The target is a lipocalin-like domain-containing protein from Flavobacteriales.

Target sequence: MKNFFKKFRLFLLLVTVISFTNCEDSNEVVSSELTIQQKVALLEESQWLLKGFEDRVMHTFKDSKQFTYYGTNNVFEENPIPGALNFTIEGNLITIDYNFGNINSYELTFSCNNSIVEFSQNGAVVKTLYKRGSNFQQCL

Starting binder sequence: MNELKKKIKEFIKKFFKEVIGGELKEEQKEAEEFIDEIFEKTGGKLSKLEYIKLLAKFMLSIKELEPYQQEISYYLKKFLKKVSQ

Predicted structure:
């Protein structure tokens, strides 16, 4: 009986010491630490699938333009559709011109090892893109 | 009957049939009804550009049209050029 309580107390002390070794093993870059220039560079480095249309709508970002490619069953056309949309950086936002006075500015939030990007307006996500060829599904 | 209104409704029907493939019939109806309402409320007195701007804003607000936002802009530009000749 007495030896049991001594061993139990020692065990509890060892458990509490081990509990403070929280190793954060994340490959994910926290989006709040990125500048808008770094975020736009991430957009420019990849092909991006539109959420809900992953097998048939893809965007790329190059030369201050957003391009759209259509596909069938994950096989995308070689050329984008005509009329690529101009984008700019304004403050900490990406601004996309949809023409006819339809100009929208977005906050960008990357997650899942930069394989998911959310476009937000006023704190609400309005568009989500997935990095083509990534394991973005692991974070859904 | 306003001839511009007729041409805009023909554009909407063609766009939803040929670009989208006929799957978004309710959204097509909503766009046609929006044009009917705007012409009624404005008495047909806006410019061609102003009507096309209003249509573009309306169509870009429809969630189901998100995949087609670039095509909406592109084909409305072509349509504006055509009806301005």
């Amino acid at each position: 009986m007495k030896n049991f309580f001594k061993k139990f107390r020692l065990f509890l002390l060892l458990v509490t010491v081990i509990s403070f070794t929280n190793c954060e093993d994340s490959n994910e870059v926290v989006s709040s630490e990125l500048t808008i220039q770094q975020k736009v560079a991430l957009l420019e480095e990849s092909q991006w699938l539109l959420k809900g249309f992953e097998d048939r709508v893809m965007h790329t970002f190059k030369d201050s333009k957003q391009f759209t490619y259509y596909g069938t069953n994950n096989v995308f056309e070689e050329n984008p559709i005509p009329g690529a949309l101009n984008f700019t950086i304004e403050g900490n936002l990406i601004t996309i011109d949809y023409n006819f006075g339809n100009i929208n500015s977005y906050e960008l939030t990357f997650s899942c090892n930069n394989s998911i990007v959310e476009f937000s307006q006023n704190g609400a996500v309005v568009k989500t893109l997935y990095k083509r060829g990534s394991n973005f599904q692991q974070c859904l | 009957m306003n001839e511009l209104k007729k041409k805009i409704k023909e554009f909407i029907k063609k766009f939803f049939k040929e670009v989208i493939g006929g799957e978004l019939k309710e959204e097509q109806k909503e766009a046609e009804e929006f044009i009917d309402e705007i012409f009624e409320k404005t008495g047909g007195k806006l410019s061609k550009l102003e009507y096309i701007k209003l249509l573009a804003k309306f169509m870009l607000s429809i969630k189901e049209l998100e995949p087609y936002q670039q095509e909406i802009s592109y084909y409305l530009k072509k349509f504006l050029k055509k009806v301005s000749q």

All structures and binding effects described here are computed predictions, not measurements.

If E23L goes ahead, the baseline (the best design so far, here the starting binder) is predicted to be outperformed as a binder of the target. Position 23 lies in a binder loop, and neither glutamate nor leucine makes lasting contact with the target. The mutation removes a negative charge and may act through the binder's own fold, but the contacts do not explain the gain. E23L enters the baseline.

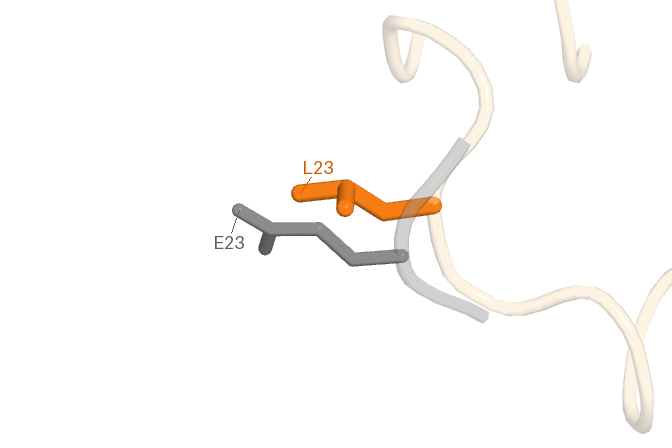
E23L, with no target residue near enough to draw; close-ups show the old side chain in gray, the new one in orange and target residues in blue. Throughout, dashed lines are the polar contacts of just the one model drawn; only those that persist from model to model count as bonds in the text.

In our computational screen, K63R is predicted to weaken binding sharply. The binder's loop residue K63 grazes target V126, whereas arginine finds no stable partner, and the nearby binder residue P67 loses its contact with target L50. The charge is unchanged, so the bulkier arginine tip may be shifting the loop, though these small changes hardly account for so large a loss. The baseline keeps K63.

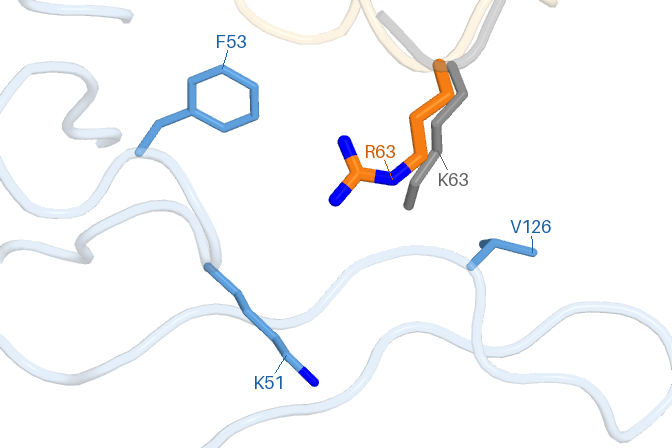
K63R with target K51, F53 and V126.

Should F58K/Y75H be adopted, the target is expected to be held more tightly. The mutations replace aromatic residues in binder helices 3 and 4 with more polar ones. Neither position engages the target before or after, so the contacts offer no explanation, and the credit cannot be divided between the two. Both join E23L in the baseline.

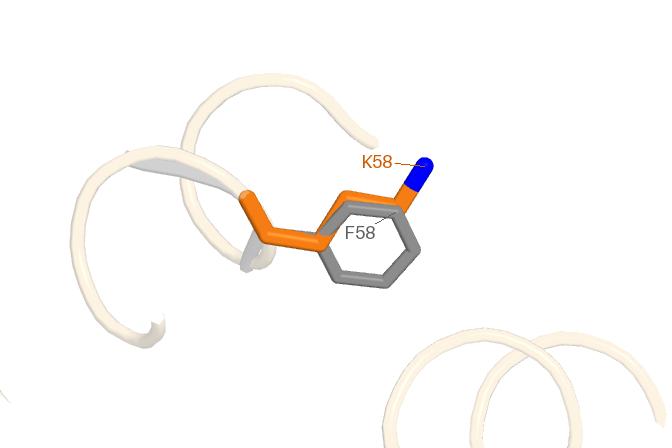
F58K, with no target residue near enough to draw.

Of the two, the baseline and the I52N variant, the better predicted binder is the baseline. I52, in binder helix 3, is one of several side chains gathered around F100, a loop residue of the target. Asparagine still reaches the ring, and binder Q70 picks up a contact with target A84. A polar amide is probably a poorer partner for a phenyl ring than a hydrocarbon side chain is, even when the two touch. I52 stays.

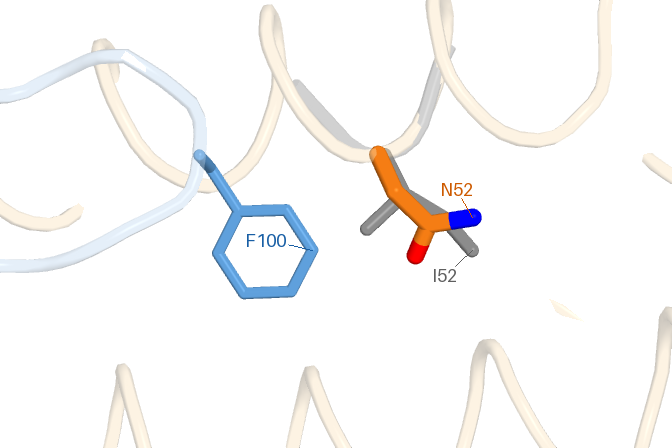
I52N with target F100.

If E71D/K77Q goes ahead, the models expect the baseline to be surpassed. Both positions are in binder helix 4. The shorter aspartate does what E71 did, hydrogen bonding to target Y70 and resting against target Y70 and I81. Glutamine at 77 stays against target F100 but gives up the lysine's hydrogen bond and packing with target N99. Meanwhile, binder Q70 gains a hydrogen bond to the backbone of target T68 and fits against that residue. Closer seating of Q70 may outweigh the loss at N99, although neither mutation can be credited alone. Both are carried forward.

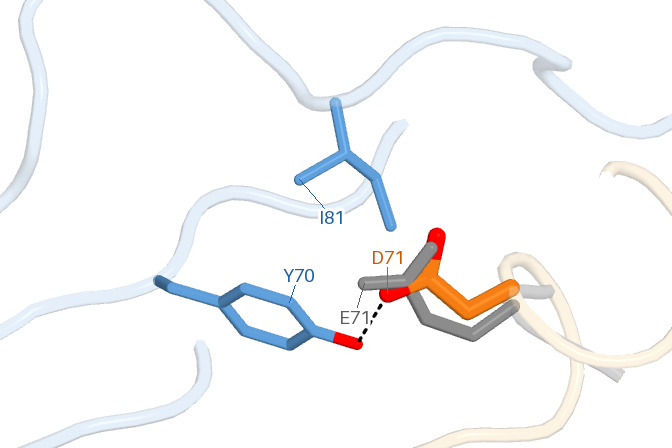
E71D with target Y70 and I81.

The calculations predict that Q69E/S73F weakens binding greatly. In the baseline, these helix 4 residues work on the same stretch of target strand: Q69 lies against Y98, while S73 hydrogen bonds to the backbone of Y98 and to N99. The variant cannot be placed on the target with confidence, so its contacts are unknown. Phenylalanine lacks the serine hydroxyl and needs far more room, which makes it a plausible cause, but the new charge at 69 may also contribute. Neither mutation is kept.

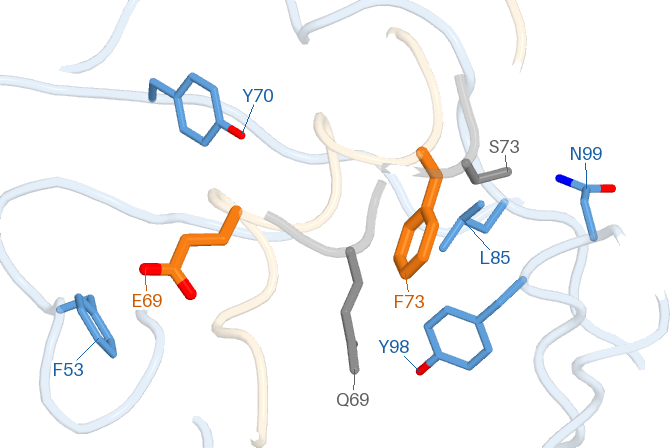
S73F and Q69E, with the variant laid onto the earlier design's pose, near target F53, Y70, L85, Y98 and N99.

Should P67L/S73Y be adopted, the predicted hold on the target becomes far weaker. The binder's loop residue P67 normally sits against target L50 and F53, and again the variant has no reliable bound arrangement. Tyrosine does carry a hydroxyl, but at the far end of a ring, where it is unlikely to reproduce the short-range hydrogen bonds of S73. Two large losses with an aromatic at 73 suggest a tight site, though each comes with a second mutation. The baseline is unchanged.

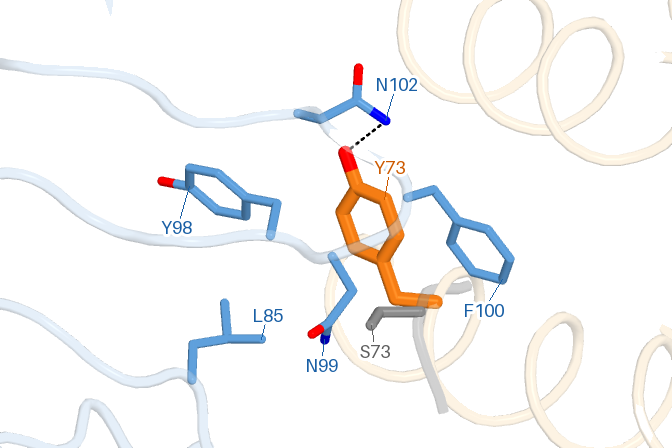
S73Y with target L85, Y98, N99, F100 and N102.

Between the baseline and the E66R/L76P variant, the better binder in the models is the baseline, by a wide margin. In the binder loop, E66 leans on target L50, whereas arginine reverses the charge and only brushes target V126. Proline at 76 still meets target F100, and binder S73 gains contact with target Y98. However, proline lacks the backbone NH that a helix needs and may distort helix 4. Either mutation could be responsible, and both are dropped.

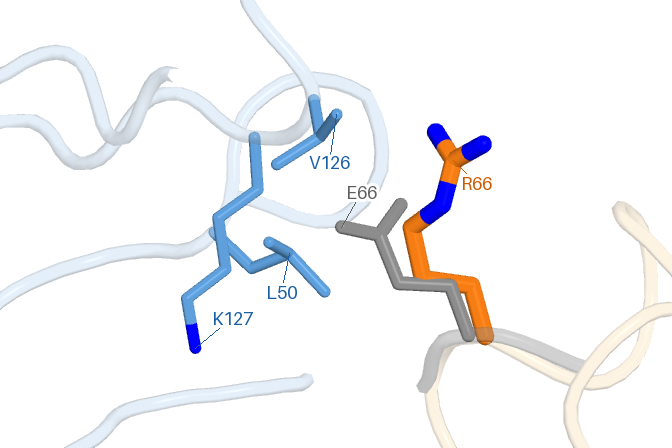
E66R with target L50, V126 and K127.

If K57D goes ahead, the baseline is predicted to be roughly matched. K57, in binder helix 3, has only slight contact with target N102, and aspartate forms a hydrogen bond to it. The new bond brings no clear benefit, perhaps because polar groups at the rim of an interface can bond to water about as well as to each other. The baseline retains K57.

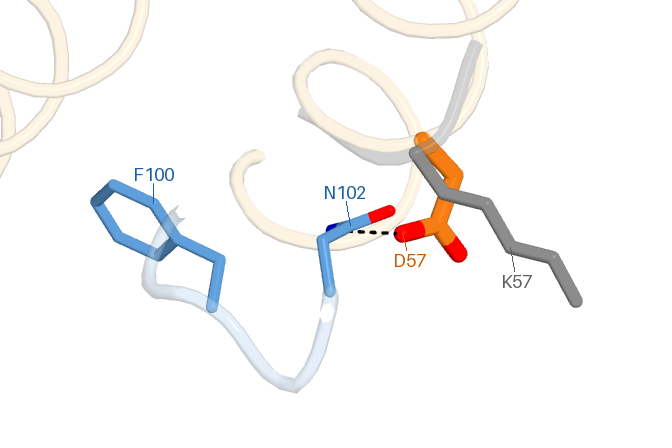
K57D with target F100 and N102.

In the screen, K57S is predicted to leave binding essentially unchanged. Serine skims target N102 much as lysine does. With positive, negative and small neutral side chains all faring alike, binder position 57 appears to contribute little. K57S is not taken up.

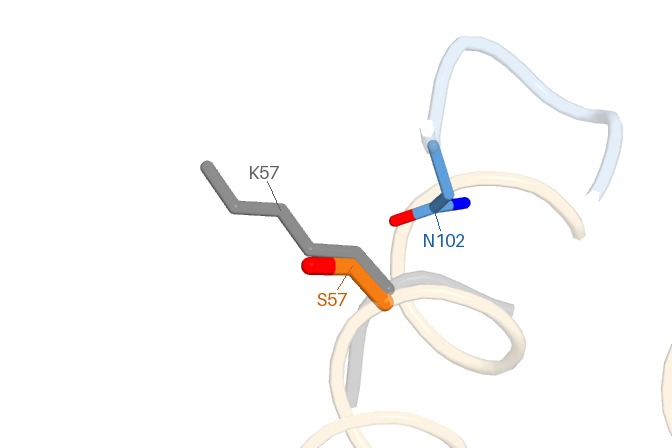
K57S with target N102.

Should L60I/Y68L be adopted, the target is expected to be held much more weakly. L60, in binder helix 3, spans target Y98 and N102, but isoleucine, which branches closer to the backbone, keeps only N102. At binder loop position 68, tyrosine and leucine both make marginal contact with target Y70. Losing the packing against Y98 may matter, as may a role for Y68 in shaping the loop, and this variant cannot separate the two. Both are discarded.

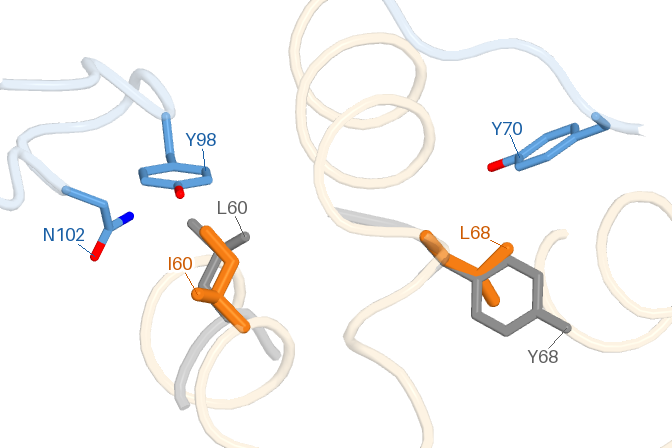
L60I and Y68L with target Y70, Y98 and N102.

Of the baseline and the L60Y/P67G variant, neither is clearly the better predicted binder. Tyrosine at 60 preserves the contacts with target Y98 and N102 and adds a hydrogen bond to the Y98 backbone. Glycine at 67 trades the proline's packing against target L50 and F53 for faint contacts with these and neighboring residues. Elsewhere, binder E66 settles against target F53 and binder Y68 against target Y70, while binder Y74 loses target G83. Gains and losses may cancel, or both mutations may simply be tolerated. The baseline stays as it is.

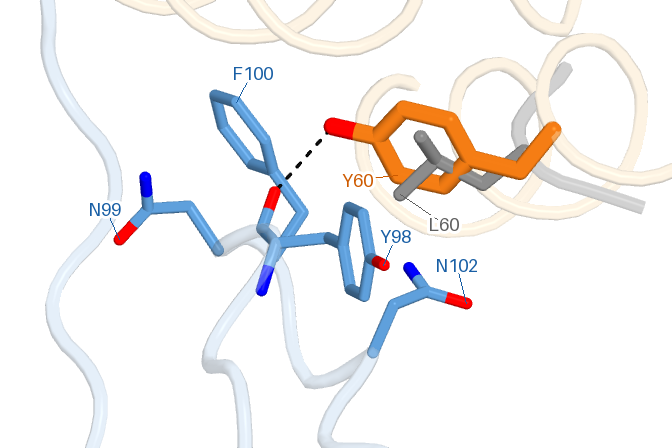
L60Y with target Y98, N99, F100 and N102.

If Y68L/Q69I goes ahead, the baseline is expected to remain by far the better binder. Locally little changes: L68 still grazes target Y70, and I69 lies against target Y98 as glutamine did. The rest of the interface shifts, however. Binder I52 and K53 lose target F100, and binder L60 moves from target Y98 to F100. A new salt bridge from binder E66 to target K127 and a hydrogen bond from the binder's P67 backbone to target Y70 apparently do not compensate. Both variants containing Y68L fare much worse and lose the contact of binder position 60 with target Y98, which casts suspicion on that mutation without isolating it. Neither mutation is retained.

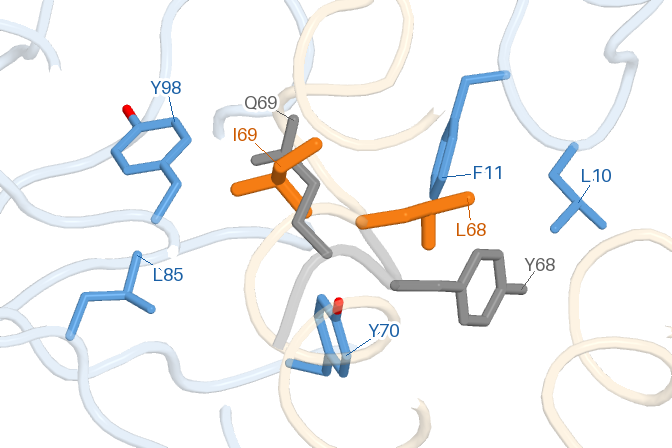
Q69I and Y68L, with the old binder laid onto the new pose, near target L10, F11, Y70, L85 and Y98.

By computation, L49S/L80A leaves binding about where it was. Serine at 49, in binder helix 3, gives up the leucine's contact with target F100, while position 80, in helix 4, only fringes that ring as either leucine or alanine. Both positions seem to lie at the dispensable edge of the cluster around F100. The baseline keeps its leucines.

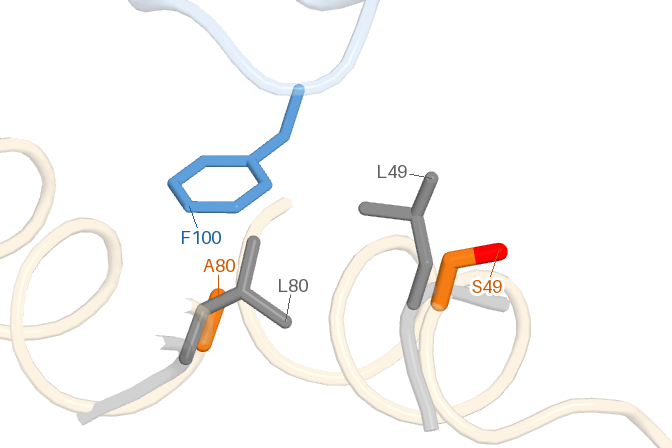
L80A and L49S with target F100.

Should L49M be adopted, the predicted hold on the target is about equally tight. The flexible methionine makes lighter contact with target F100 than leucine does, at no evident cost. This supports the view that close packing from binder position 49 is optional. L49 remains.

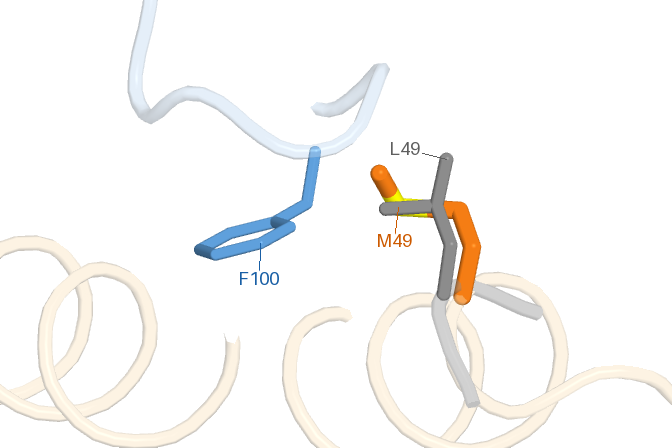
L49M with target F100.

Of the two, the baseline and the I52V/D71P variant, the baseline is predicted to be much the better binder. Valine at 52 maintains contact with target F100. Proline at 71 still rests against target Y70 and I81 but cannot make the aspartate's hydrogen bond to Y70. Binder Q70 also loses its packing against target T68, although the binder's P67 backbone gains a hydrogen bond to target Y70. The missing side-chain bond and strain near the start of helix 4 are both plausible causes. The variant is set aside.

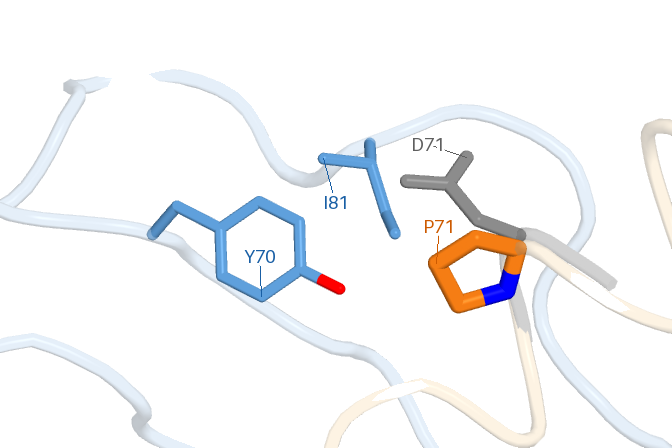
D71P with target Y70 and I81.

If E33D/I52V goes ahead, the baseline is expected to be approximately equaled. Position 33, in binder helix 2, stays clear of the target with either acid, and V52 again lies against target F100. Valine thus seems to supply enough hydrophobic surface where asparagine does not, which points to D71P as the main source of the previous variant's loss. The baseline is again unchanged.

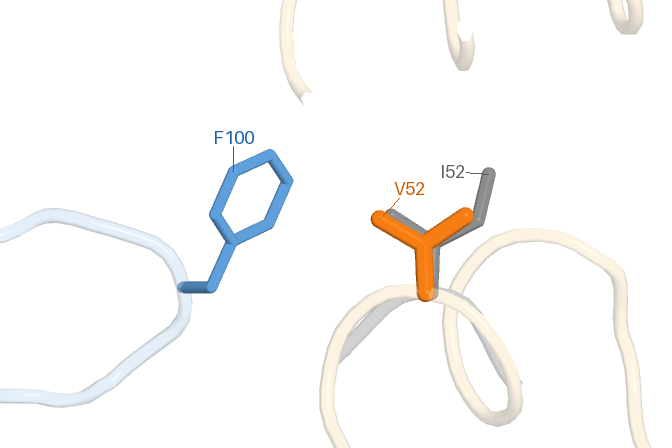
I52V with target F100.

The best design overall carries E23L/F58K/E71D/Y75H/K77Q. It is predicted to bind far better than the starting design, and its interface is modelled with confidence.

Final binder sequence: MNELKKKIKEFIKKFFKEVIGGLLKEEQKEAEEFIDEIFEKTGGKLSKLEYIKLLAKKMLSIKELEPYQQDISYHLQKFLKKVSQ

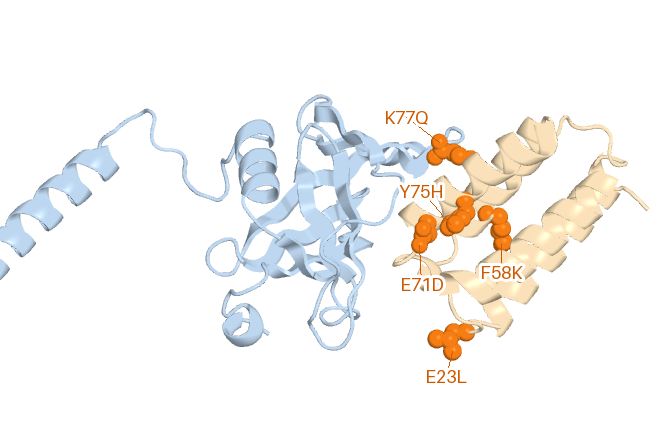
The final complex, with the target in pale blue, the binder in pale orange and side chains that differ from the start as orange spheres.

For this target, the predictions favor a binder that surrounds F100 with nonpolar surface and places well-fitted polar groups along the neighboring strands and loop. Binder I52, K53, A56, L76 and Q77 enclose target F100, with L49 at the edge. Position 52 prefers a hydrophobic side chain, isoleucine or valine, while 49, 57 and 80 appear permissive. Position 60 does best with a side chain that reaches both target Y98 and N102, as leucine and tyrosine do.

Helix 4 supplies the hydrogen bonds. Binder Q70, never mutated here, bonds to target T68 and the backbone of target I81, P82 and G83, with binder Y74 lying against P82 and G83. The predictions favor an acid at 71 to bond with target Y70, a small serine at 73 for the target's Y98 backbone and N99, and keeping Q69 against target Y98. In the preceding loop, binder E66 and P67 cover target L50 and F53, and K63 and Y68 are best left alone despite their slight contacts.

The predictions disfavor K63R and asparagine at 52. On the evidence of paired mutations, they also disfavor aromatics at 73, proline at 71 or 76, arginine at 66 and leucine at 68. An extra hydrogen bond or salt bridge does not by itself improve predicted binding, and positions away from the target, such as 23 and the pair 58 and 75, can help for reasons the contacts do not show.